The target was a bacterial DUF1844 domain-containing protein.

Target sequence: MPEQTMFTEFLMGIASSAFIYLGLVEHPATGKRQVDLMAAKESIDMLSMLRDKTRGNLTSGEERFFEEILSDLRMQFVSMRKQ

Starting nanobody, numbered sequentially along the chain: EVQLVESGGGLVQPGGSLRLSCAASGFPLRYLIMSWVRQAPGKGLEWIGEIGVLGNINYNPSLKSLVTISRDNSKNTLYLQMNSLRAEDTATYYCTALLYFHLGGNTYMEYWGQGTTVTVSS

Structure prediction before any mutation:
Amino acid sequence: MPEQTMFTEFLMGIASSAFIYLGLVEHPATGKRQVDLMAAKESIDMLSMLRDKTRGNLTSGEERFFEEILSDLRMQFVSMRKQ
Amino acid sequence: EVQLVESGGGLVQPGGSLRLSCAASGFPLRYLIMSWVRQAPGKGLEWIGEIGVLGNINYNPSLKSLVTISRDNSKNTLYLQMNSLRAEDTATYYCTALLYFHLGGNTYMEYWGQGTTVTVSS
Repeated sequence: MPEQTMFTEFLMGIASSAFIYLGLVEHPATGKRQVDLMAAKESIDMLSMLRDKTRGNLTSGEERFFEEILSDLRMQFVSMRKQ
Repeated sequence: EVQLVESGGGLVQPGGSLRLSCAASGFPLRYLIMSWVRQAPGKGLEWIGEIGVLGNINYNPSLKSLVTISRDNSKNTLYLQMNSLRAEDTATYYCTALLYFHLGGNTYMEYWGQGTTVTVSS
């Protein structure tokens, strides 16, 4: 098990919920894409809160990872809302 | 739908080198834990190594001197460089990916490519 696993696995767990509810990844229970923008927004908002609370306590790799995933999710959310 | 497609396999002489590619589509591999696994004919699966979301790489200690894992996020591709190949390296080589989630009944989704065959023969 890589040493980065606990924190980044936790973040990816939340981010994956957002990806699933944006319809970018199939839902593990149904095997089908499904969109729930309310649930996606909740996951994105949770990540935003965690970024704020962890500010100043992340490695540079963790900071970049966090910023990239939030940027991607927010972009995808805006894209899905216009549909 | 995450899809993984391996390529670069083929026939190679002992002592030779080969670079395998795993092209990912449908999701950025940047966010996946990616691994290489191989299966020699009539044998079980053998883990070669993995690259994590922060770029850290772990290798099977018995193979560490023979292989190098890398990725290119801009091309959404994972690579396996193999050197000093031997007959026992003959196998089907698979690319795998894990996407973690911690809500619901499962902790991750697992994706596999179809494999690419490497034959090391004189």

All structures and effects described here were computed predictions, not measurements.

## Design 1: G26M

G26, in the binder's CDR1, only grazed target L24. G26M left predicted affinity essentially unchanged. The methionine brushed target L24 and R33, probably too lightly to bury much surface. Binder E1 also gained packing and a hydrogen bond to the backbone of target E26, but the starting nanobody remained the current lead.

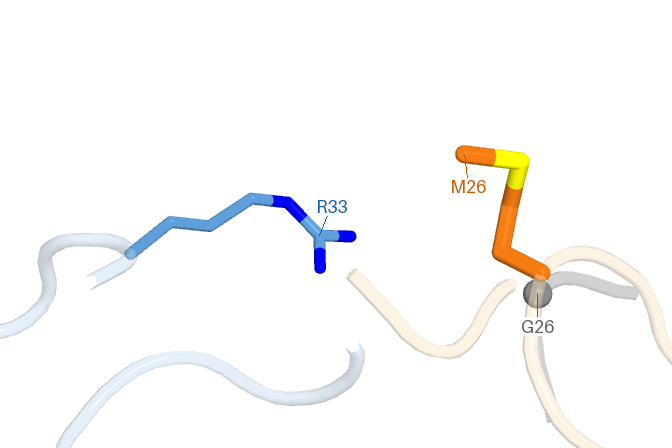
G26M near target R33, with the old side chain in gray, the new one in orange and the target in blue. Here and below, any dashes link polar atoms that lie close in one sampled model; the text follows the consensus of the predictions, so the two can differ.

## Design 2: E50M

E50 in CDR2 made marginal contact with target P2. With E50M, the predicted affinity of the current lead was retained. The methionine found no stable partner, suggesting that this position contributed little to the interface. Although binder H102 gained a hydrogen bond to the backbone of target F10, the mutation was not kept.

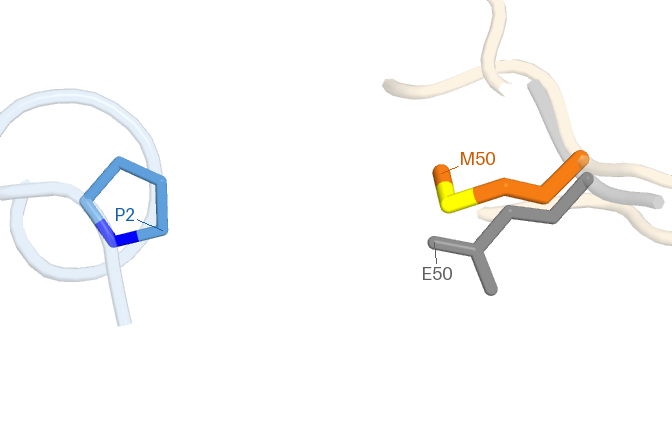
E50M shown with target P2.

## Design 3: Y100R+M109W

In CDR3, Y100 lay against target E9 and hydrogen-bonded through its backbone to target S16, while M109 touched target V25 and P28. In silico, Y100R+M109W appeared neutral, and it was not carried forward. R100 kept both interactions and added target M12, whereas W109 held only P28. The gain and loss may have offset each other, or both may have been minor.

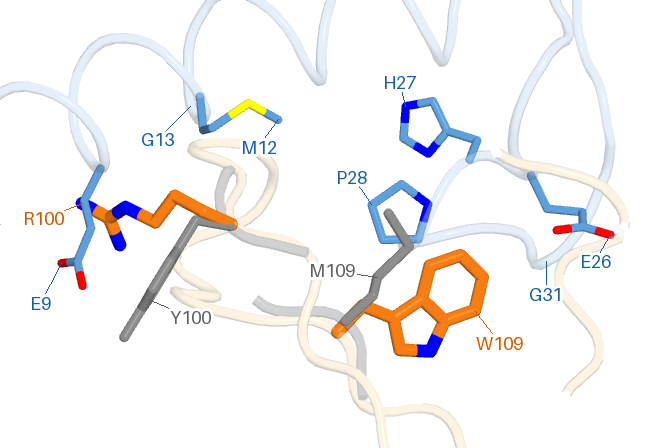
Y100R+M109W with target residues including E9, M12 and P28.

## Design 4: R30N+L99E

R30 in CDR1 formed a salt bridge with target E68, and L99 in CDR3 rested on target V25. R30N+L99E sharply lowered predicted affinity and was discarded. The binder could not be placed reliably, so its new contacts were unknown. Both the removal of a salt-bridging charge and the placement of a carboxylate beside a nonpolar valine were plausible causes.

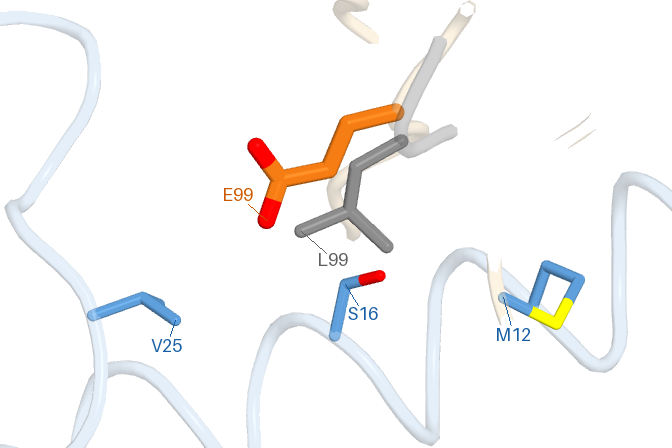
L99E shown with target M12, S16 and V25.

## Design 5: Y31F+L103F

Y31 in CDR1 sat among target M12, F19, F65, I69 and D72, hydrogen-bonding to D72 and the backbone of E68. L103 in CDR3 had no consistent partner. Predicted affinity for Y31F+L103F stayed level with the current lead, and neither mutation was kept.

F31 preserved the packing without the hydrogen bonds, and F103 reached target H27 and P28. Binder E1 and F27 also gained contacts with target E26 and L24, respectively. Either the tyrosine hydroxyl was dispensable or the added contacts compensated for it.

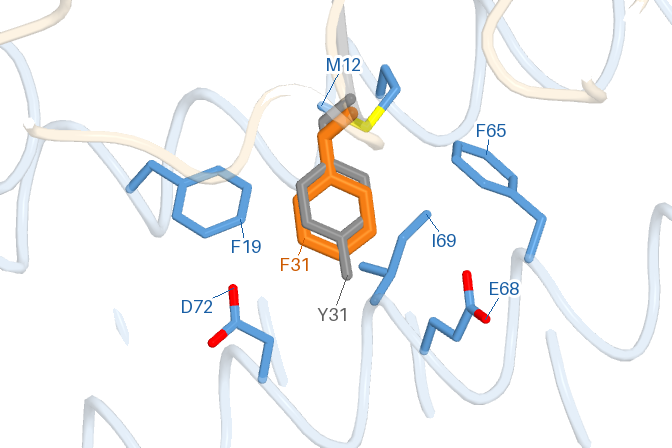
Y31F among target M12, F19, F65, E68, I69 and D72.

## Design 6: R30G+Y111L

Binder R30 paired with target E68, while Y111 in CDR3 only skimmed target V25. Evaluated computationally, R30G+Y111L looked like a weaker binder and was dropped. No reliable binding geometry emerged. Both designs lacking R30 had now fared worse, consistent with a useful salt bridge, although each carried a second mutation.

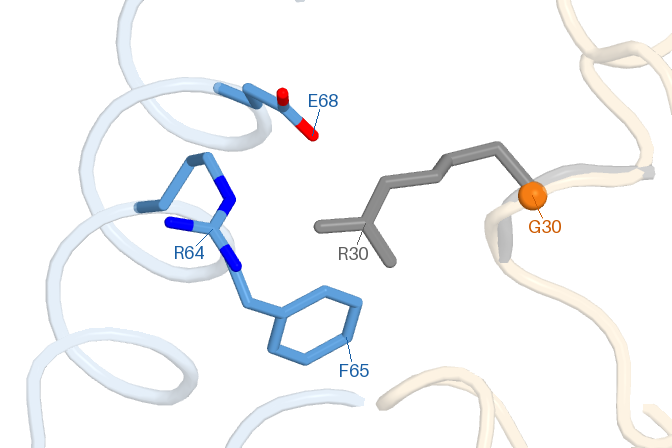
R30G shown with target R64, F65 and E68.

## Design 7: V53L+Y100K

V53 in CDR2 contacted target T8 and F65, and binder Y100 engaged target E9 and S16. V53L+Y100K raised predicted affinity and became the current lead.

L53 kept the valine's partners and extended to target E9 and M12. K100 kept the tyrosine's interactions and also reached M12. New hydrogen bonds joined binder Y108 to target E9 and binder H102 to the backbone of target F10. The longer leucine may have filled space between the helices, and lysine may have suited the acidic E9, but neither was tested alone.

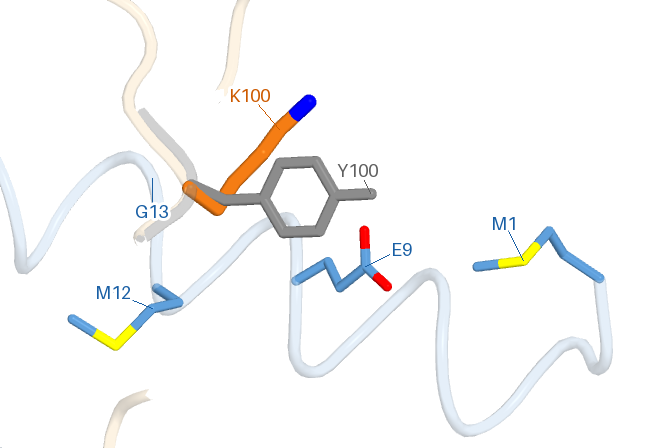
Y100K shown with target M1, E9, M12 and G13.

## Design 8: Y31E+F101Y

Binder Y31 occupied the largely hydrophobic patch around target M12, F19, F65 and I69, and F101 in CDR3 leaned on target P28. With Y31E+F101Y, predicted affinity fell far below that of the current lead, and the pair was rejected. The complex was too uncertain for contacts to be assigned. Glutamate would be poorly suited to a nonpolar site bordered by target E68 and D72, though F101Y may also have contributed.

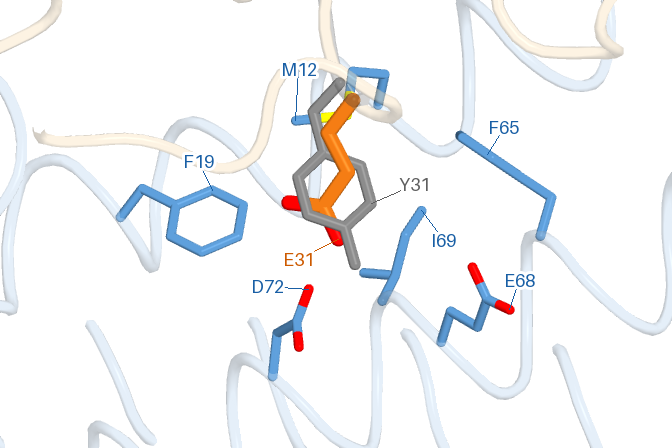
Y31E among target M12, F19, F65, E68, I69 and D72.

## Design 9: F27Y+Y108S

F27 in CDR1 lay against target F19 and V25, while Y108 in CDR3 both touched and hydrogen-bonded to target E9. In silico, F27Y+Y108S appeared to be a large step down, and it was not kept.

Y27 retained both partners, but S108 lost hold of the target. Binder H102 and L103 made new contacts around target G13 and S17. The penalty could have reflected the lost E9 interaction, a hydroxyl in nonpolar surroundings at position 27, or both.

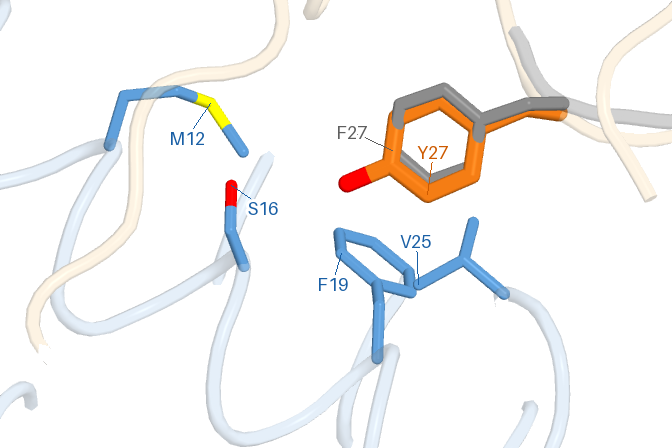
F27Y shown with target M12, S16, F19 and V25.

## Design 10: L54E

In the current lead, L54 of CDR2 touched target Q4, T8, G61 and E62. L54E made little difference to predicted affinity and was not adopted. The glutamate hydrogen-bonded to target T5 and T8, binder L53 engaged target Q4, and both L53 and K100 lost their packing against target E9. The new polar bonds may have merely repaid the lost packing and the cost of desolvating a charge.

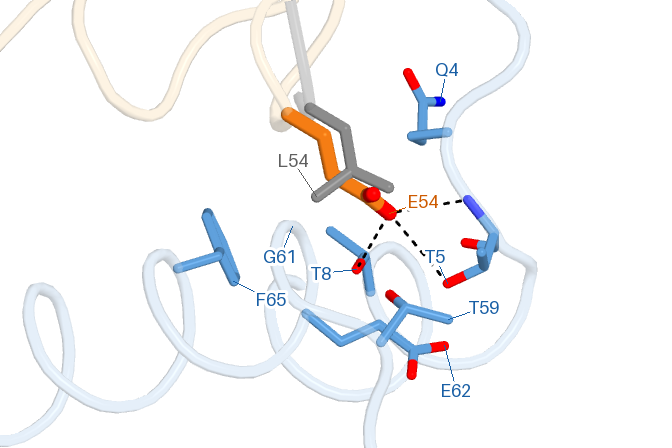
L54E with target residues including Q4, T5, T8, G61 and E62.

## Design 11: K100P+H102N

Binder K100 contacted target E9, M12 and S16. H102, also in CDR3, lay on target G13 and I14 and hydrogen-bonded to the backbone of F10. Predicted affinity for K100P+H102N roughly matched that of the current lead, which stayed in place.

P100 preserved the packing and the backbone bond to S16, N102 touched only G13, and binder L99 gained target M12. Tolerance of proline suggested that position 100 did not require a positive charge.

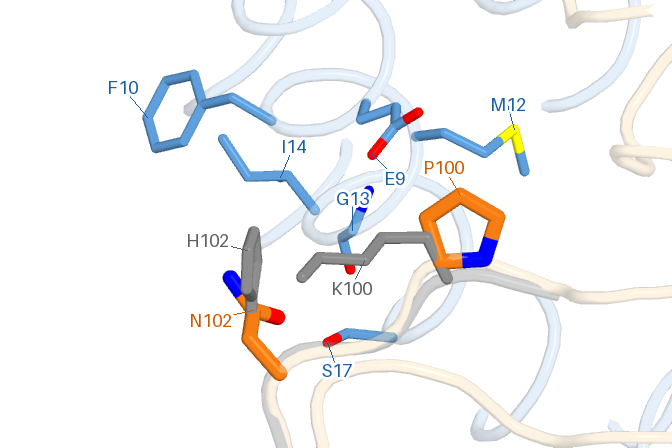
K100P+H102N with target residues including E9, F10, M12, G13 and I14.

## Design 12: F101S

The ring of binder F101 rested against target P28. Assessed by computation, F101S looked like a stronger binder, and it joined V53L+Y100K in the current lead.

The serine only grazed target S16, I20 and P28. However, binder F27, L99 and K100 gained packing against target L24, S16 and G13, respectively, while the K100 contact with target E9 and the H102 hydrogen bond to target F10 disappeared. Removing the bulky ring may have let neighboring residues settle more favorably.

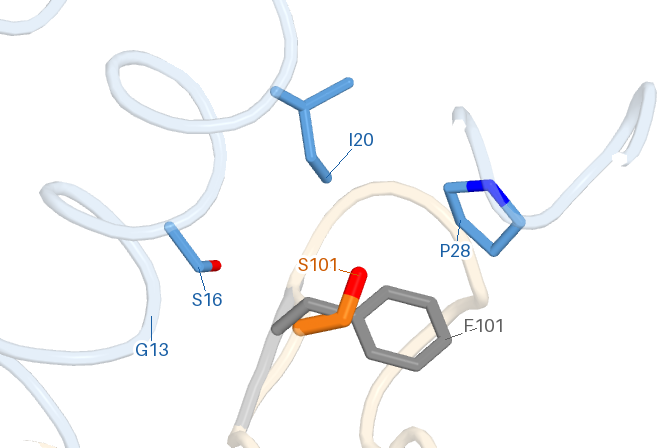
F101S shown with target G13, S16, I20 and P28.

## Design 13: L53P+L103P

Binder L53 touched target T8, E9, M12 and F65, and binder L103 by now covered target S17, I20, Y21, H27 and P28. L53P+L103P reduced predicted affinity and was set aside.

P53 held only T8 and F65, while P103 shifted to target F10, G13 and I14. Binder F27, L99 and H102 also lost packing. Proline's short reach and constrained backbone probably fitted less well at one or both sites.

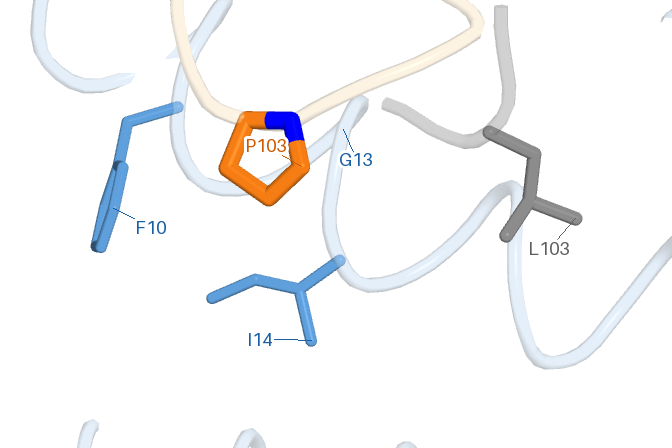
L103P near target F10, G13 and I14, with the old binder superimposed on the new pose.

## Design 14: S101V

Binder S101 made only glancing contact with target S16, I20 and P28. With S101V, predicted affinity was maintained, and the current lead kept its serine. Valine likewise touched the target lightly, and binder K100 exchanged target G13 for E9. Compact size thus seemed to matter more here than polarity.

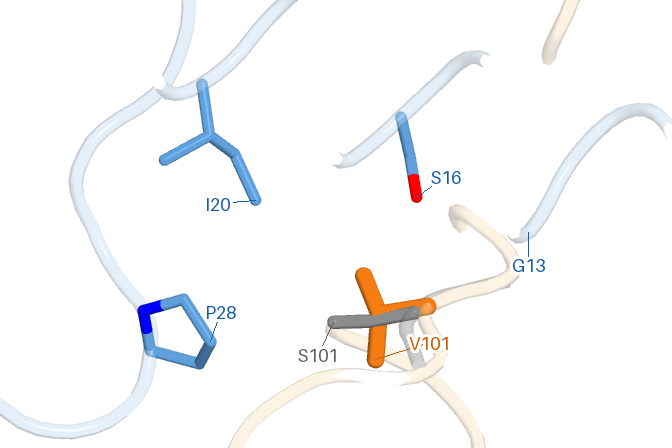
S101V shown with target G13, S16, I20 and P28.

## Design 15: M109V

Binder M109 spanned target I20, V25 and P28. In silico, M109V looked about equivalent to the current lead and was not taken forward. Valine reached only P28, and binder E1 lost its hydrogen bond to the backbone of target E26. As with the earlier tryptophan, the additional methionine contacts appeared dispensable.

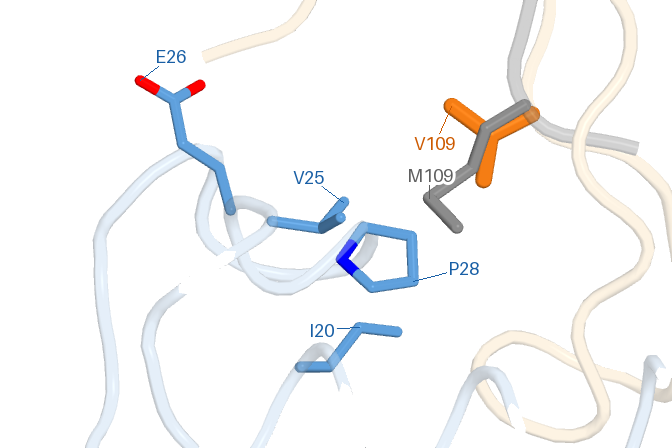
M109V shown with target I20, V25, E26 and P28.

## Design 16: K100Q

Binder K100 lay along target M12 and G13, with its backbone bonded to target S16. K100Q had no clear effect on predicted affinity, and lysine was retained. Glutamine contacted target E9 and M12 and preserved the S16 bond. This backbone interaction, shared by every residue tried here, may explain the position's tolerance.

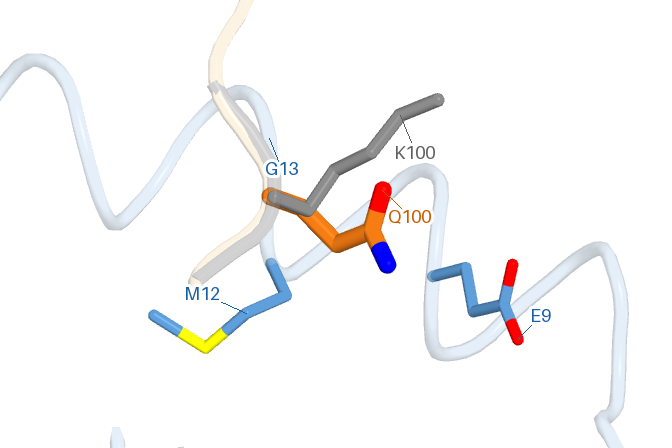
K100Q shown with target E9, M12 and G13.

## Design 17: H102L

Binder H102 sat against target F10 and G13. Predicted affinity for H102L remained close to that of the current lead, which was not replaced. Leucine kept G13 and traded F10 for target I14, apparently an even exchange of nonpolar contacts.

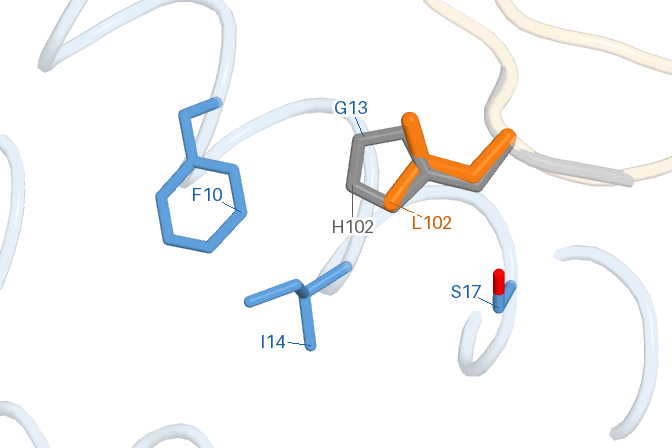
H102L shown with target F10, G13, I14 and S17.

## Design 18: F27W

Binder F27 nestled against target F19, L24 and V25. Modeled alone, F27W looked like a much weaker binder and was rejected.

Tryptophan kept the same partners, while binder E1 lost its packing and hydrogen bond with target E26 and binder N56 bonded to the backbone of target E3. These changes did not readily explain so large an effect. Together with F27Y+Y108S, the result hinted at a site with little room beyond a phenyl ring.

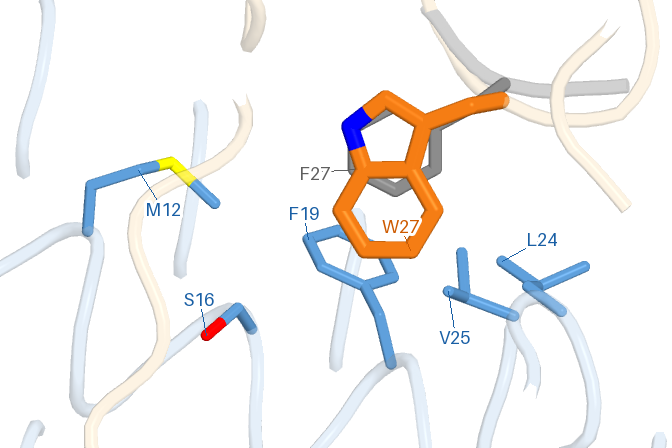
F27W shown with target M12, S16, F19, L24 and V25.

## Design 19: H102Y

In the current lead, H102 still contacted target F10 and G13. H102Y increased predicted affinity and was carried forward. Tyrosine touched the same residues, so the contacts alone did not account for the gain. Its larger ring may have better covered the flat helical surface at G13 and the adjacent F10, an advantage that leucine and asparagine would lack.

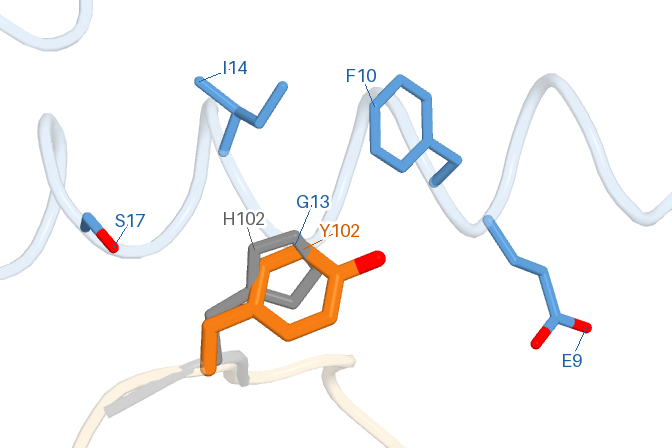
H102Y shown with target E9, F10, G13, I14 and S17.

## Final design and interface preferences

The best design overall was Design 19, carrying V53L+Y100K+F101S+H102Y. It was predicted to bind far better than the starting nanobody, with a confidently modeled interface.

Final sequence: EVQLVESGGGLVQPGGSLRLSCAASGFPLRYLIMSWVRQAPGKGLEWIGEIGLLGNINYNPSLKSLVTISRDNSKNTLYLQMNSLRAEDTATYYCTALLKSYLGGNTYMEYWGQGTTVTVSS

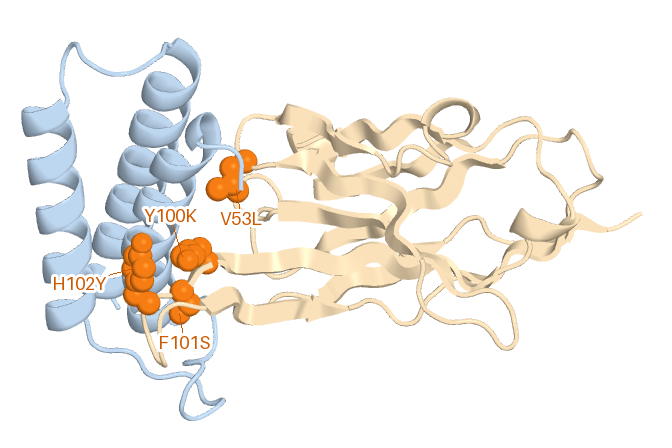
The final complex, with the target in pale blue, the binder in pale orange and the V53L+Y100K+F101S+H102Y side chains as orange spheres.

The predictions favored hydrophobic coverage of the target's helices and the adjoining loop, with polar partners for its acidic residues. In CDR1, this meant phenylalanine at 27 against target F19 and V25, an aromatic ring at 31 among target M12, F19, F65 and I69, and probably arginine at 30 opposite target E68. Leucines at binder positions 53, 99 and 103 extended the packing, and binder Y108 hydrogen-bonded to target E9. Of these positions, only 27 was varied alone.

Within CDR3, the predictions preferred a small residue at 101 and tyrosine at 102. Position 100 accepted varied side chains while its backbone held target S16, and binder positions 26, 50, 54 and 109 tolerated the substitutions tried without benefit.

The clearest change to avoid was tryptophan at 27. Paired mutations also argued, less directly, against tyrosine at 27, glutamate at 31 or 99, proline at 53 or 103, and the removal of binder R30 or Y108.